Client: My target is a BAG domain-containing protein from Chromatiaceae: MSMPAIQEQFPTTQVHSIESSPSTHDGSDHEQGWGLQRQQIAQHLLRDVETQRLPEALAIRKQVFSGEPITTAESDILAQMVKTVDQAAALMDDEQDLGNVRRGVAKLRDEILARASLN

My starting minibinder is: DELSIKEMIKFFEDLIDFLEKIDDPELSKFKKALKPLLGQAYRLEEMEKNGLENSERYKKLKAQLEVAAGYLFDKYPDITDEFKREYKKKKQ

The two are predicted to dock like this:
């Protein structure tokens, strides 16, 4: 099962338009720079979840649902996945559509841990 | 939060100065990424001077800065660890 790429929800065409208008004056770059930097970090964290952390969690889910116990290292991987999404959400401020992602990764972690406790 | 905003500012300033002494293009990226964080830290210091350090807005903005800083330090762990060791020596 593959998740739809986050790229489909964030068309690159609009991002390219923003990048094509760099400021030629220095004074305003610092103020806009924090906002842009914060946004870039959040996007990097979400891409890390999509490309690395979520696949790792799904692999752990497969093992646990087949009857294997969860290791401490695997439990840490699940915790780190949830933490990474929470960090991205914190950086994006309000009203971003990350509430569903946050609840989704938390539910996935809880589902795996609940099944592991029965094995 | 254990670090005050003044302590964070000094840490960022000293780290940027440390990176300036190293002629490495990859570390130039790290330095450039730190400058917006330092700028935000100065804005938070201004809020503190205006008596806003206990406001929910200040706490949220400071937490965002801390998350962003942690991300950058984790991206450059070897040089960050080296700086921290040198920083401790200077405080003796």
């Amino acid at each position: 099962m593959s998740m739809p790429a986050i790229q489909e929800q964030f068309p690159t065409t609009q991002v390219h338009s923003i990048e094509s208008s760099p400021s030629t004056h220095d004074g305003s770059d610092h103020e806009q720079g924090w906002g842009l930097q914060r946004q870039q970090i959040a996007q990097h964290l979400l891409r890390d979840v999509e490309t690395q952390r979520l696949p790792e969690a799904l692999a752990i889910r497969k093992q646990v649902f087949s009857g294997e116990p969860i290791t401490t290292a695997e439990s840490d991987i699940l915790a780190q996945m949830v933490k990474t999404v929470d960090q991205a959400a914190a950086l994006m401020d309000d009203e971003q559509d990350l509430g569903n992602v946050r609840r989704g990764v938390a539910k996935l972690r809880d589902e795996i841990l609940a099944r592991a406790s029965l094995n | 939060d254990e670090l005050s905003i003044k302590e964070m500012i000094k840490f960022f300033e000293d780290l940027i100065d440390f990176l300036e002494k190293i002629d490495d293009p990859e570390l130039s990226k790290f330095k450039k990424a730190l400058k917006p964080l330092l700028g935000q830290a100065y804005r938070l210091e201004e809020m503190e001077k205006n008596g806003l350090e206990n406001s929910e807005r200040y706490k949220k903005l400071k937490a965002q800065l801390e998350v962003a800083a942690g991300y950058l330090f984790d991206k450059y762990p070897d040089i960050t660890d080296e700086f921290k060791r040198e920083y401790k020596k200077k405080k003796q």

Consultant: Every structure and outcome here is predicted; nothing rests on measurement.

Client: For the first trial, in which direction do the binder replacements A33L, Q40R, Q64N and V67F push binding?

Consultant: Sharply downward, by prediction, with no reliable pose. Originally, Q64 touches target R38 and L91 and hydrogen-bonds to A90's backbone and D93, while V67 meets target Q87 and L91. Asparagine may fall short and phenylalanine may crowd, but neither is tested alone. The starting design remains the incumbent, the best so far.

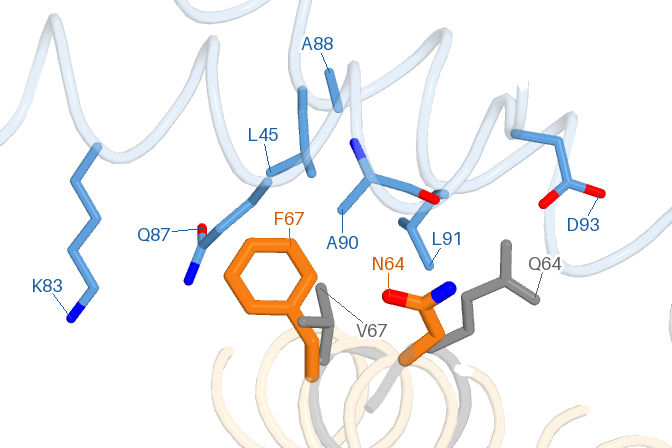
V67F and Q64N overlaid on the starting pose near target Q87, A90, L91 and D93, with old side chains gray, new ones orange and target residues blue. Dashes in these pictures mark polar contacts in a single prediction; the text follows the consensus of the predictions, so the two can differ.

Client: Is the P36A, L37D, Q40D, Q64E variant a weaker or stronger partner?

Consultant: Much weaker, it is predicted, and its placement is uncertain. Binder P36, L37 and Q40 all rest against target W34. Aspartates probably suit that greasy ring poorly, and E64 could repel target D93.

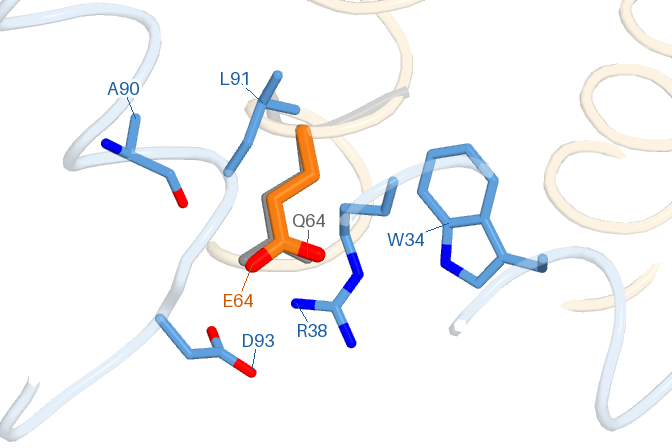
Q64E overlaid near target R38, A90 and D93.

Client: Tell me whether E7Q, A33L, L65P and K84M affect binding.

Consultant: They seem to: predicted binding improves, making this the incumbent. L33 keeps the backbone hydrogen bond to target Q37, P65 still touches target W34, and positions 7 and 84 make no lasting contact. The pose shifts, bringing binder P36 against target Q37, but the contacts leave the gain largely unexplained.

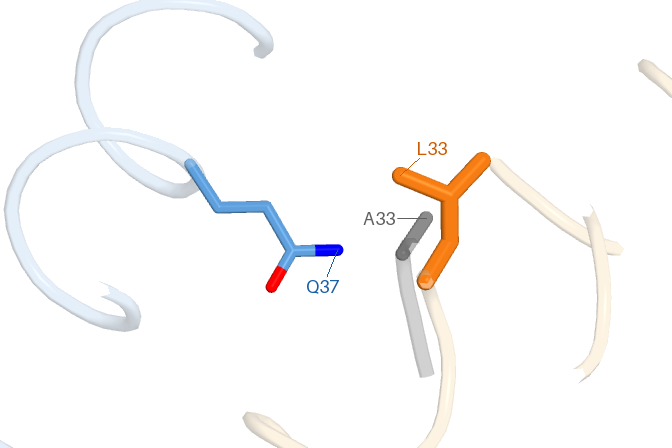
A33L beside target Q37.

Client: Assuming P36H, L37T, K60W, Y71W were built, would it beat the incumbent?

Consultant: Probably not; it is predicted to fall far short, with no dependable pose. Binder Y71 lies against target I41, H44 and L45 and hydrogen-bonds to H44, a fit tryptophan may spoil. W60 also cannot reproduce K60's side-chain bonds to the target backbone at A90 and M92.

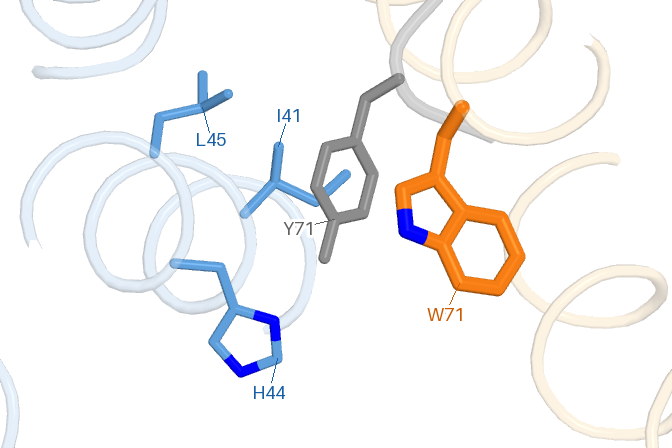
Y71W overlaid near target I41, H44 and L45.

Client: Do P36W, P65Y and V67Y weaken the interaction?

Consultant: Yes, severely in the model, which finds no convincing arrangement. Both prolines touch target W34, and V67 sits against target Q87 and L91. Large aromatic rings plausibly overfill these spaces.

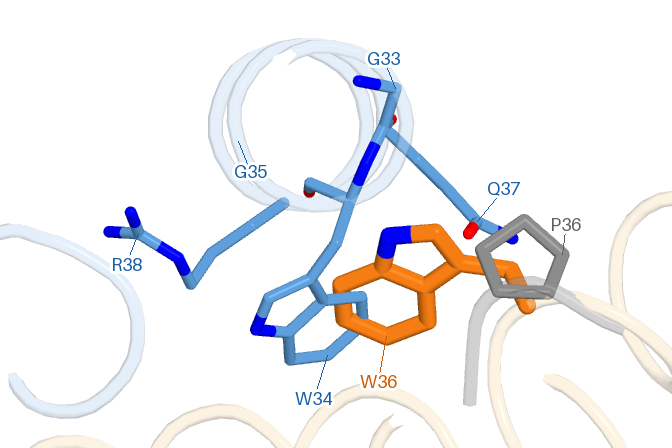
P36W overlaid near target G33, W34 and Q37.

Client: Is L37F, K60Q, Q64L, A68E worth synthesizing for tighter binding?

Consultant: No, expect far worse binding; the pose is unresolved. Leucine cannot make Q64's hydrogen bond to target A90, and A68E puts a charge where a methyl group meets target W34. Either could hurt.

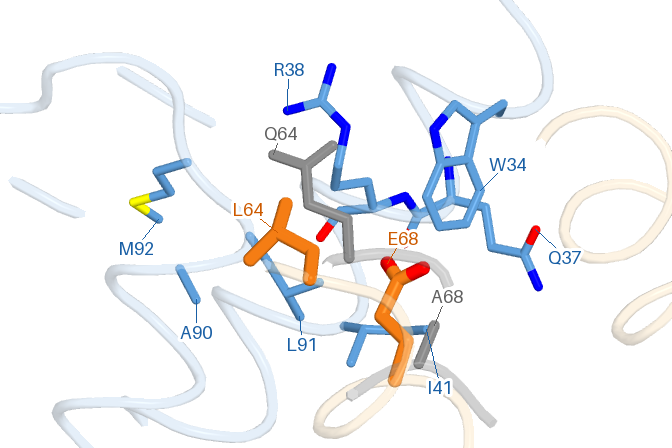
Q64L and A68E overlaid near target W34, R38 and A90.

Client: Which way do L33F, L37Y, Q64M and A68P push binding?

Consultant: Steeply downward in the prediction, leaving no trustworthy pose. Methionine lacks Q64's amide, tyrosine adds bulk where L37 meets target W34, and proline may distort the binder's third helix.

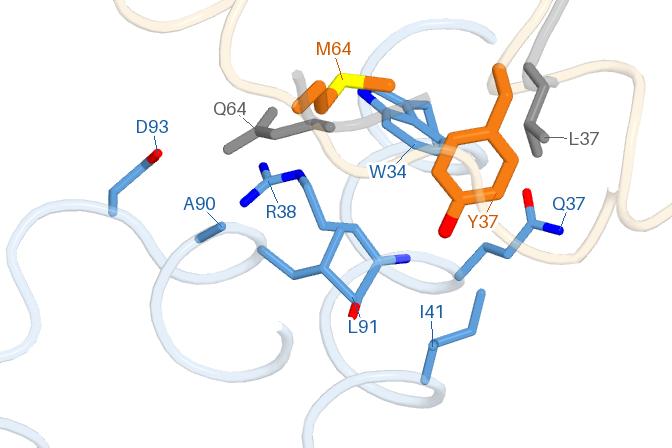
Q64M and L37Y overlaid near target W34, R38 and A90.

Client: Is Q40F, R43K, K60L, P65E a weaker or stronger partner?

Consultant: Far weaker, the model suggests, without settling on a pose. Binder Q40 and P65 contact target W34, and R43 grazes it. Added bulk or charge may disturb that cluster, and leucine forfeits K60's hydrogen bonding.

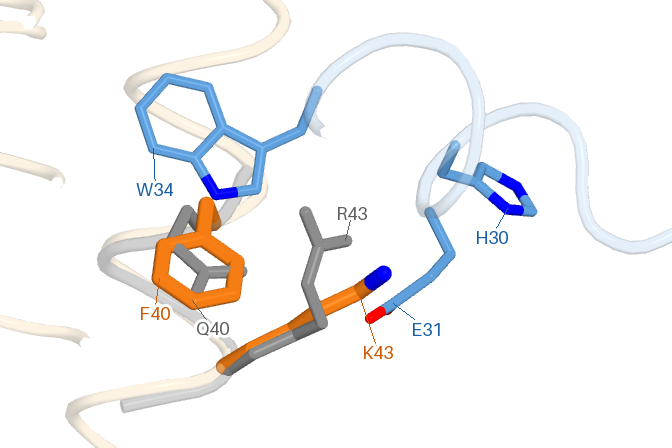
Q40F and R43K overlaid near target H30, E31 and W34.

Client: Tell me whether P36V, R43Y and Q64E affect binding.

Consultant: Predicted binding weakens greatly, and no clear pose emerges. Glutamate keeps Q64's shape but cannot donate a hydrogen bond to target A90's backbone. That may matter, as may disturbing binder P36 beside target W34 and Q37.

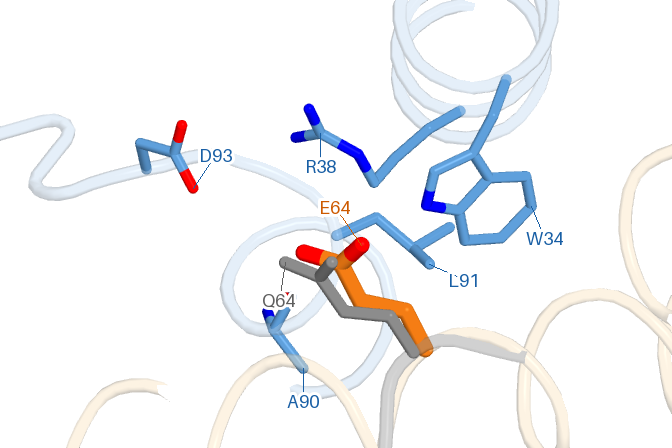
Q64E overlaid near target W34, R38 and A90.

Client: If built, would R43H, Q64N, V67I, A68Y beat the incumbent?

Consultant: Probably not; it computes as far worse, with no credible placement. V67I adds little bulk beside target Q87 and L91, but A68Y adds a whole ring against target W34, and Q64N shortens the reach toward target A90.

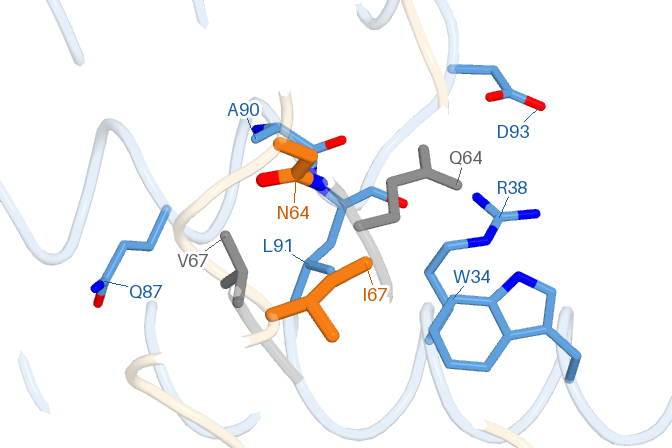
Q64N and V67I overlaid near target Q87, A90 and L91.

Client: Do P36N, P65L, V67I and D81E weaken the interaction?

Consultant: No, it is predicted to tighten, and this becomes the incumbent. N36 touches target G33 and hydrogen-bonds to target Q37, which proline's side chain cannot do. I67 keeps valine's partners, the restored L65 only brushes target W34, and E81 makes no stable contact. The pose shifts: binder L3 and F11 gain target F10 and I6 respectively, L33 trades its bond to target Q37 for packing, and Q64 leaves target W34. No single replacement can claim the credit.

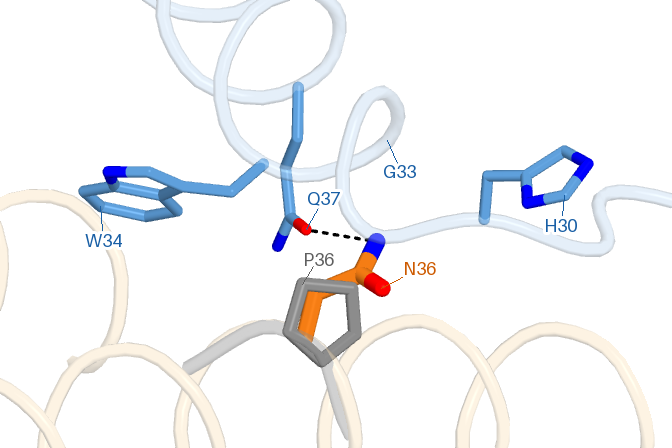
P36N near target G33, W34 and Q37, with the old binder laid onto the new pose.

Client: Is K60V, I67L, Y76L worth making for tighter binding?

Consultant: No, predicted binding is much worse and the pose is in doubt. K60 now only skims the target, and Y76 has no persistent contact. Leucine may fit target Q87 and L91 less well than I67, but the contacts hardly explain such a drop.

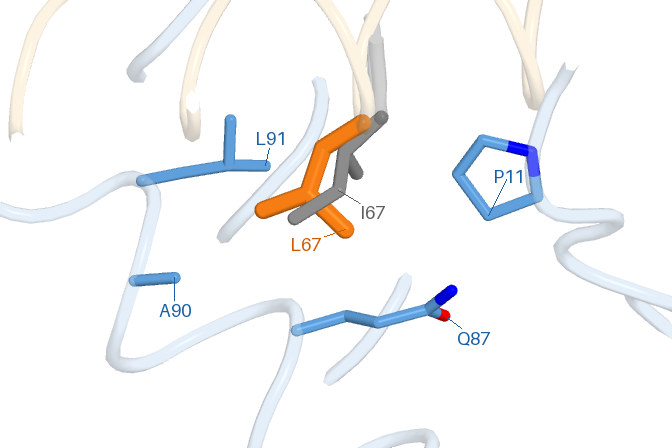
I67L overlaid near target Q87, A90 and L91.

Client: In which direction do F11I, E26Y, Q40F and Y71N push binding?

Consultant: Far downward, by prediction, with no firm pose. Binder F11 covers target I6 and F10, while Y71 spans target T13, I41 and H44. Removing both rings probably sacrifices packing, and F40 may crowd target W34.

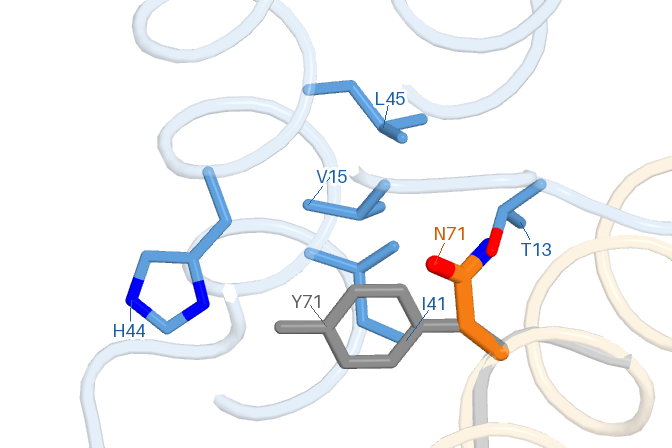
Y71N overlaid near target T13, I41 and H44.

Client: Is L3F, L33V, G39N a weaker or stronger partner?

Consultant: Much weaker, according to the model. F3 loses leucine's hold on target Q9 and F10, V33 still touches target Q37, and N39 makes no regular contact. The pose moves and binder K60 gains target D93, which apparently cannot compensate.

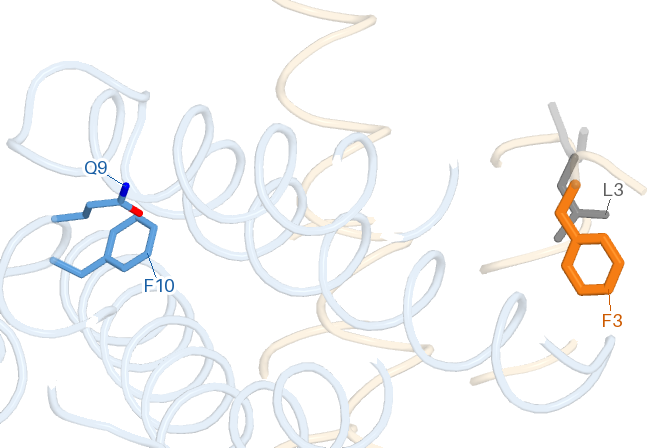
L3F beside target Q9 and F10.

Client: Tell me whether Q64I, E66R and K75Y affect binding.

Consultant: Predicted binding falls sharply, despite new contacts. Y75 extends from target I18 to S20, S21 and P22, and R66 bonds to target Q9's backbone instead of touching P11. However, I64 gains target W34 while losing L91 and the hydrogen bond to A90. Perhaps that bond outweighs the added loop contacts.

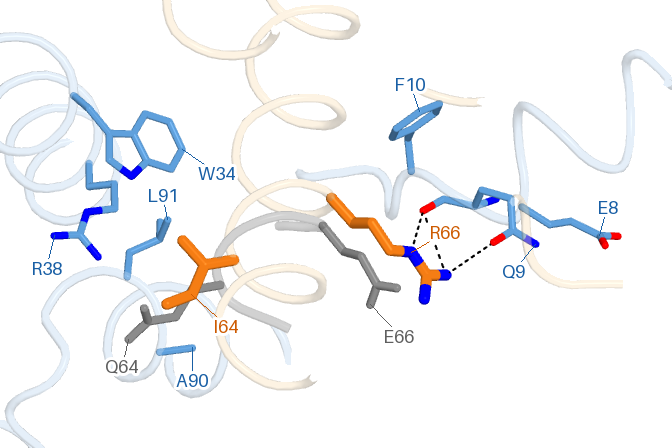
Q64I and E66R near target Q9, W34, A90 and L91.

Client: Would R43Y, A68F, D74K, once built, beat the incumbent?

Consultant: Probably not; it is predicted to trail badly, with no well-defined pose. Tyrosine cannot keep R43's salt bridge to target E31, and F68 may collide with target W34. Lysine cannot accept hydrogen bonds as D74 can at target T12 and T13.

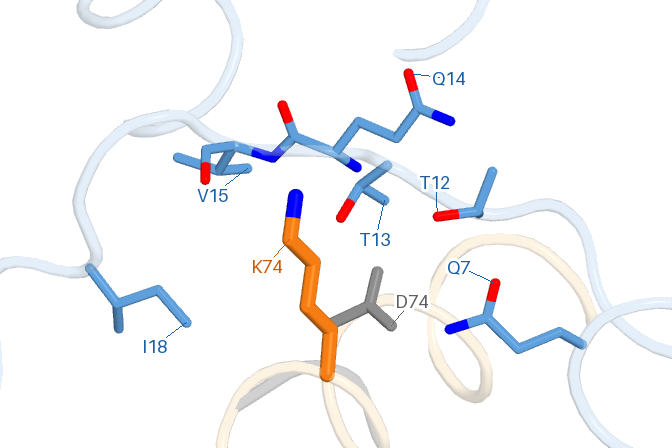
D74K overlaid near target T12 and T13.

Client: Do Q40A, A63R and D74E weaken the interaction?

Consultant: No, the modelled interaction tightens, giving a new incumbent. A40 still touches target W34, and R63 newly grazes target Q87 and A90. E74 lies against target T12 and I18 and hydrogen-bonds to T13 and the backbone of T13 and Q14, so its extra reach may help. As the pose shifts, binder L3 and F11 gain target M1, while binder R43 and F73 lose target E31 and I6 respectively.

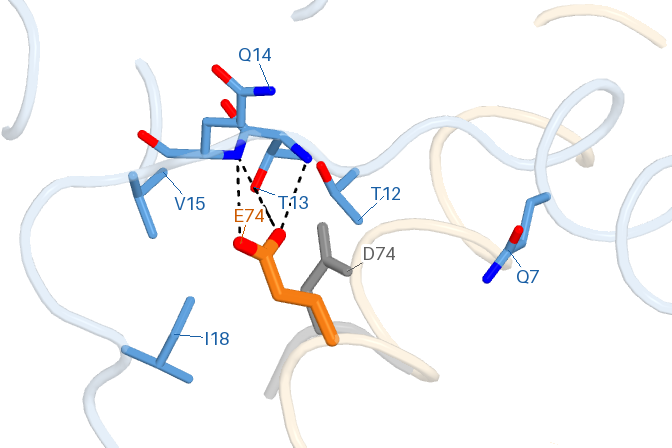
D74E beside target T12, T13, Q14 and I18.

Client: Is A40V, Q64K, Y71F, E74Q worth synthesizing for tighter binding?

Consultant: No, it is expected to bind worse. V40 retains target W34, and K64 gains a salt bridge to target D93 but loses the bond to A90. F71 drops the hydrogen bond to target H44, Q74 holds less of the target loop, and binder K60 loses its backbone partners, target M92 and D93. The salt bridge seemingly cannot repay those losses.

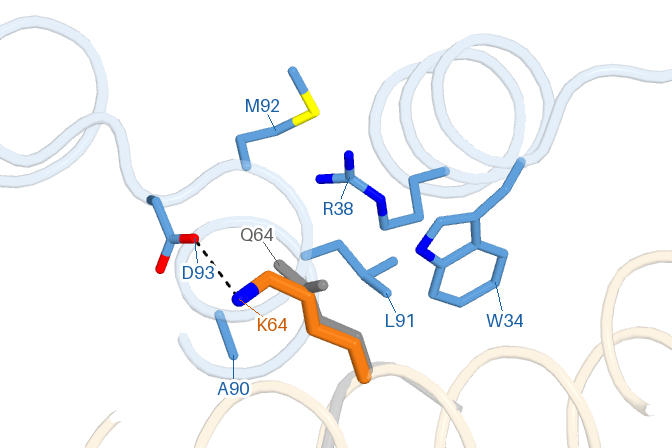
Q64K near target R38, A90 and D93.

Client: Which way do D1I, K32F, L72H and E74K push binding?

Consultant: Downward, in the prediction. F32 reaches target Q32 and H72 hydrogen-bonds to target Q37, but neither I1 nor K74 keeps a stable contact. The pose shifts, and binder L3 and F11 lose target M1. Giving up E74's hydrogen bonds is a plausible cause.

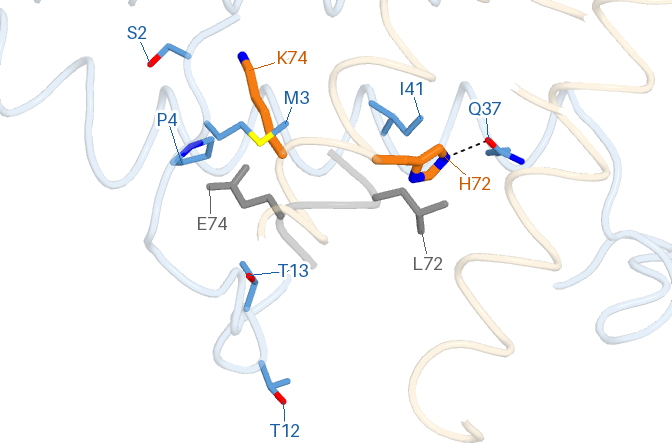
E74K and L72H near target T12, T13, Q37 and I41.

Client: Which design is best overall?

Consultant: The incumbent carrying E7Q, A33L, P36N, Q40A, A63R, V67I, D74E, D81E and K84M. It is predicted to bind far better than the start, with a confidently modelled interface: DELSIKQMIKFFEDLIDFLEKIDDPELSKFKKLLKNLLGAAYRLEEMEKNGLENSERYKKLKRQLEIAAGYLFEKYPDITEEFMREYKKKKQ

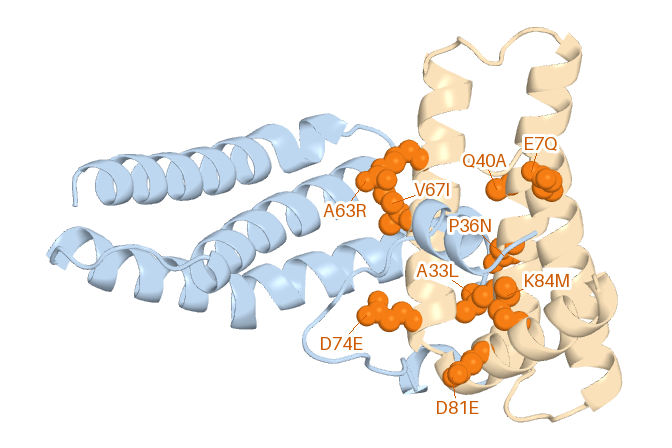
The final complex, with the target pale blue, the binder pale orange and side chains differing from the start as orange spheres.

Client: What does this target want from a binder?

Consultant: The predictions favor compact nonpolar side chains around target W34: binder L37, A40 and A68. They favor I67 against target Q87 and L91, and hydrophobic cover for target M1, I6 and F10 from binder L3, F11 and their neighbors.

The preferred polar contacts are binder N36 to target Q37, Q64 to target A90's backbone, Y71 to target H44, E74 to the target's T13–Q14 loop, and K60 to target M92, D93 and E95.

They disfavor aromatic bulk or new charges crowding target W34, lysine at binder position 74, and replacing binder K60, Q64 or Y71, which always accompanies a predicted loss. Because replacements always come in groups, each individual preference remains an inference.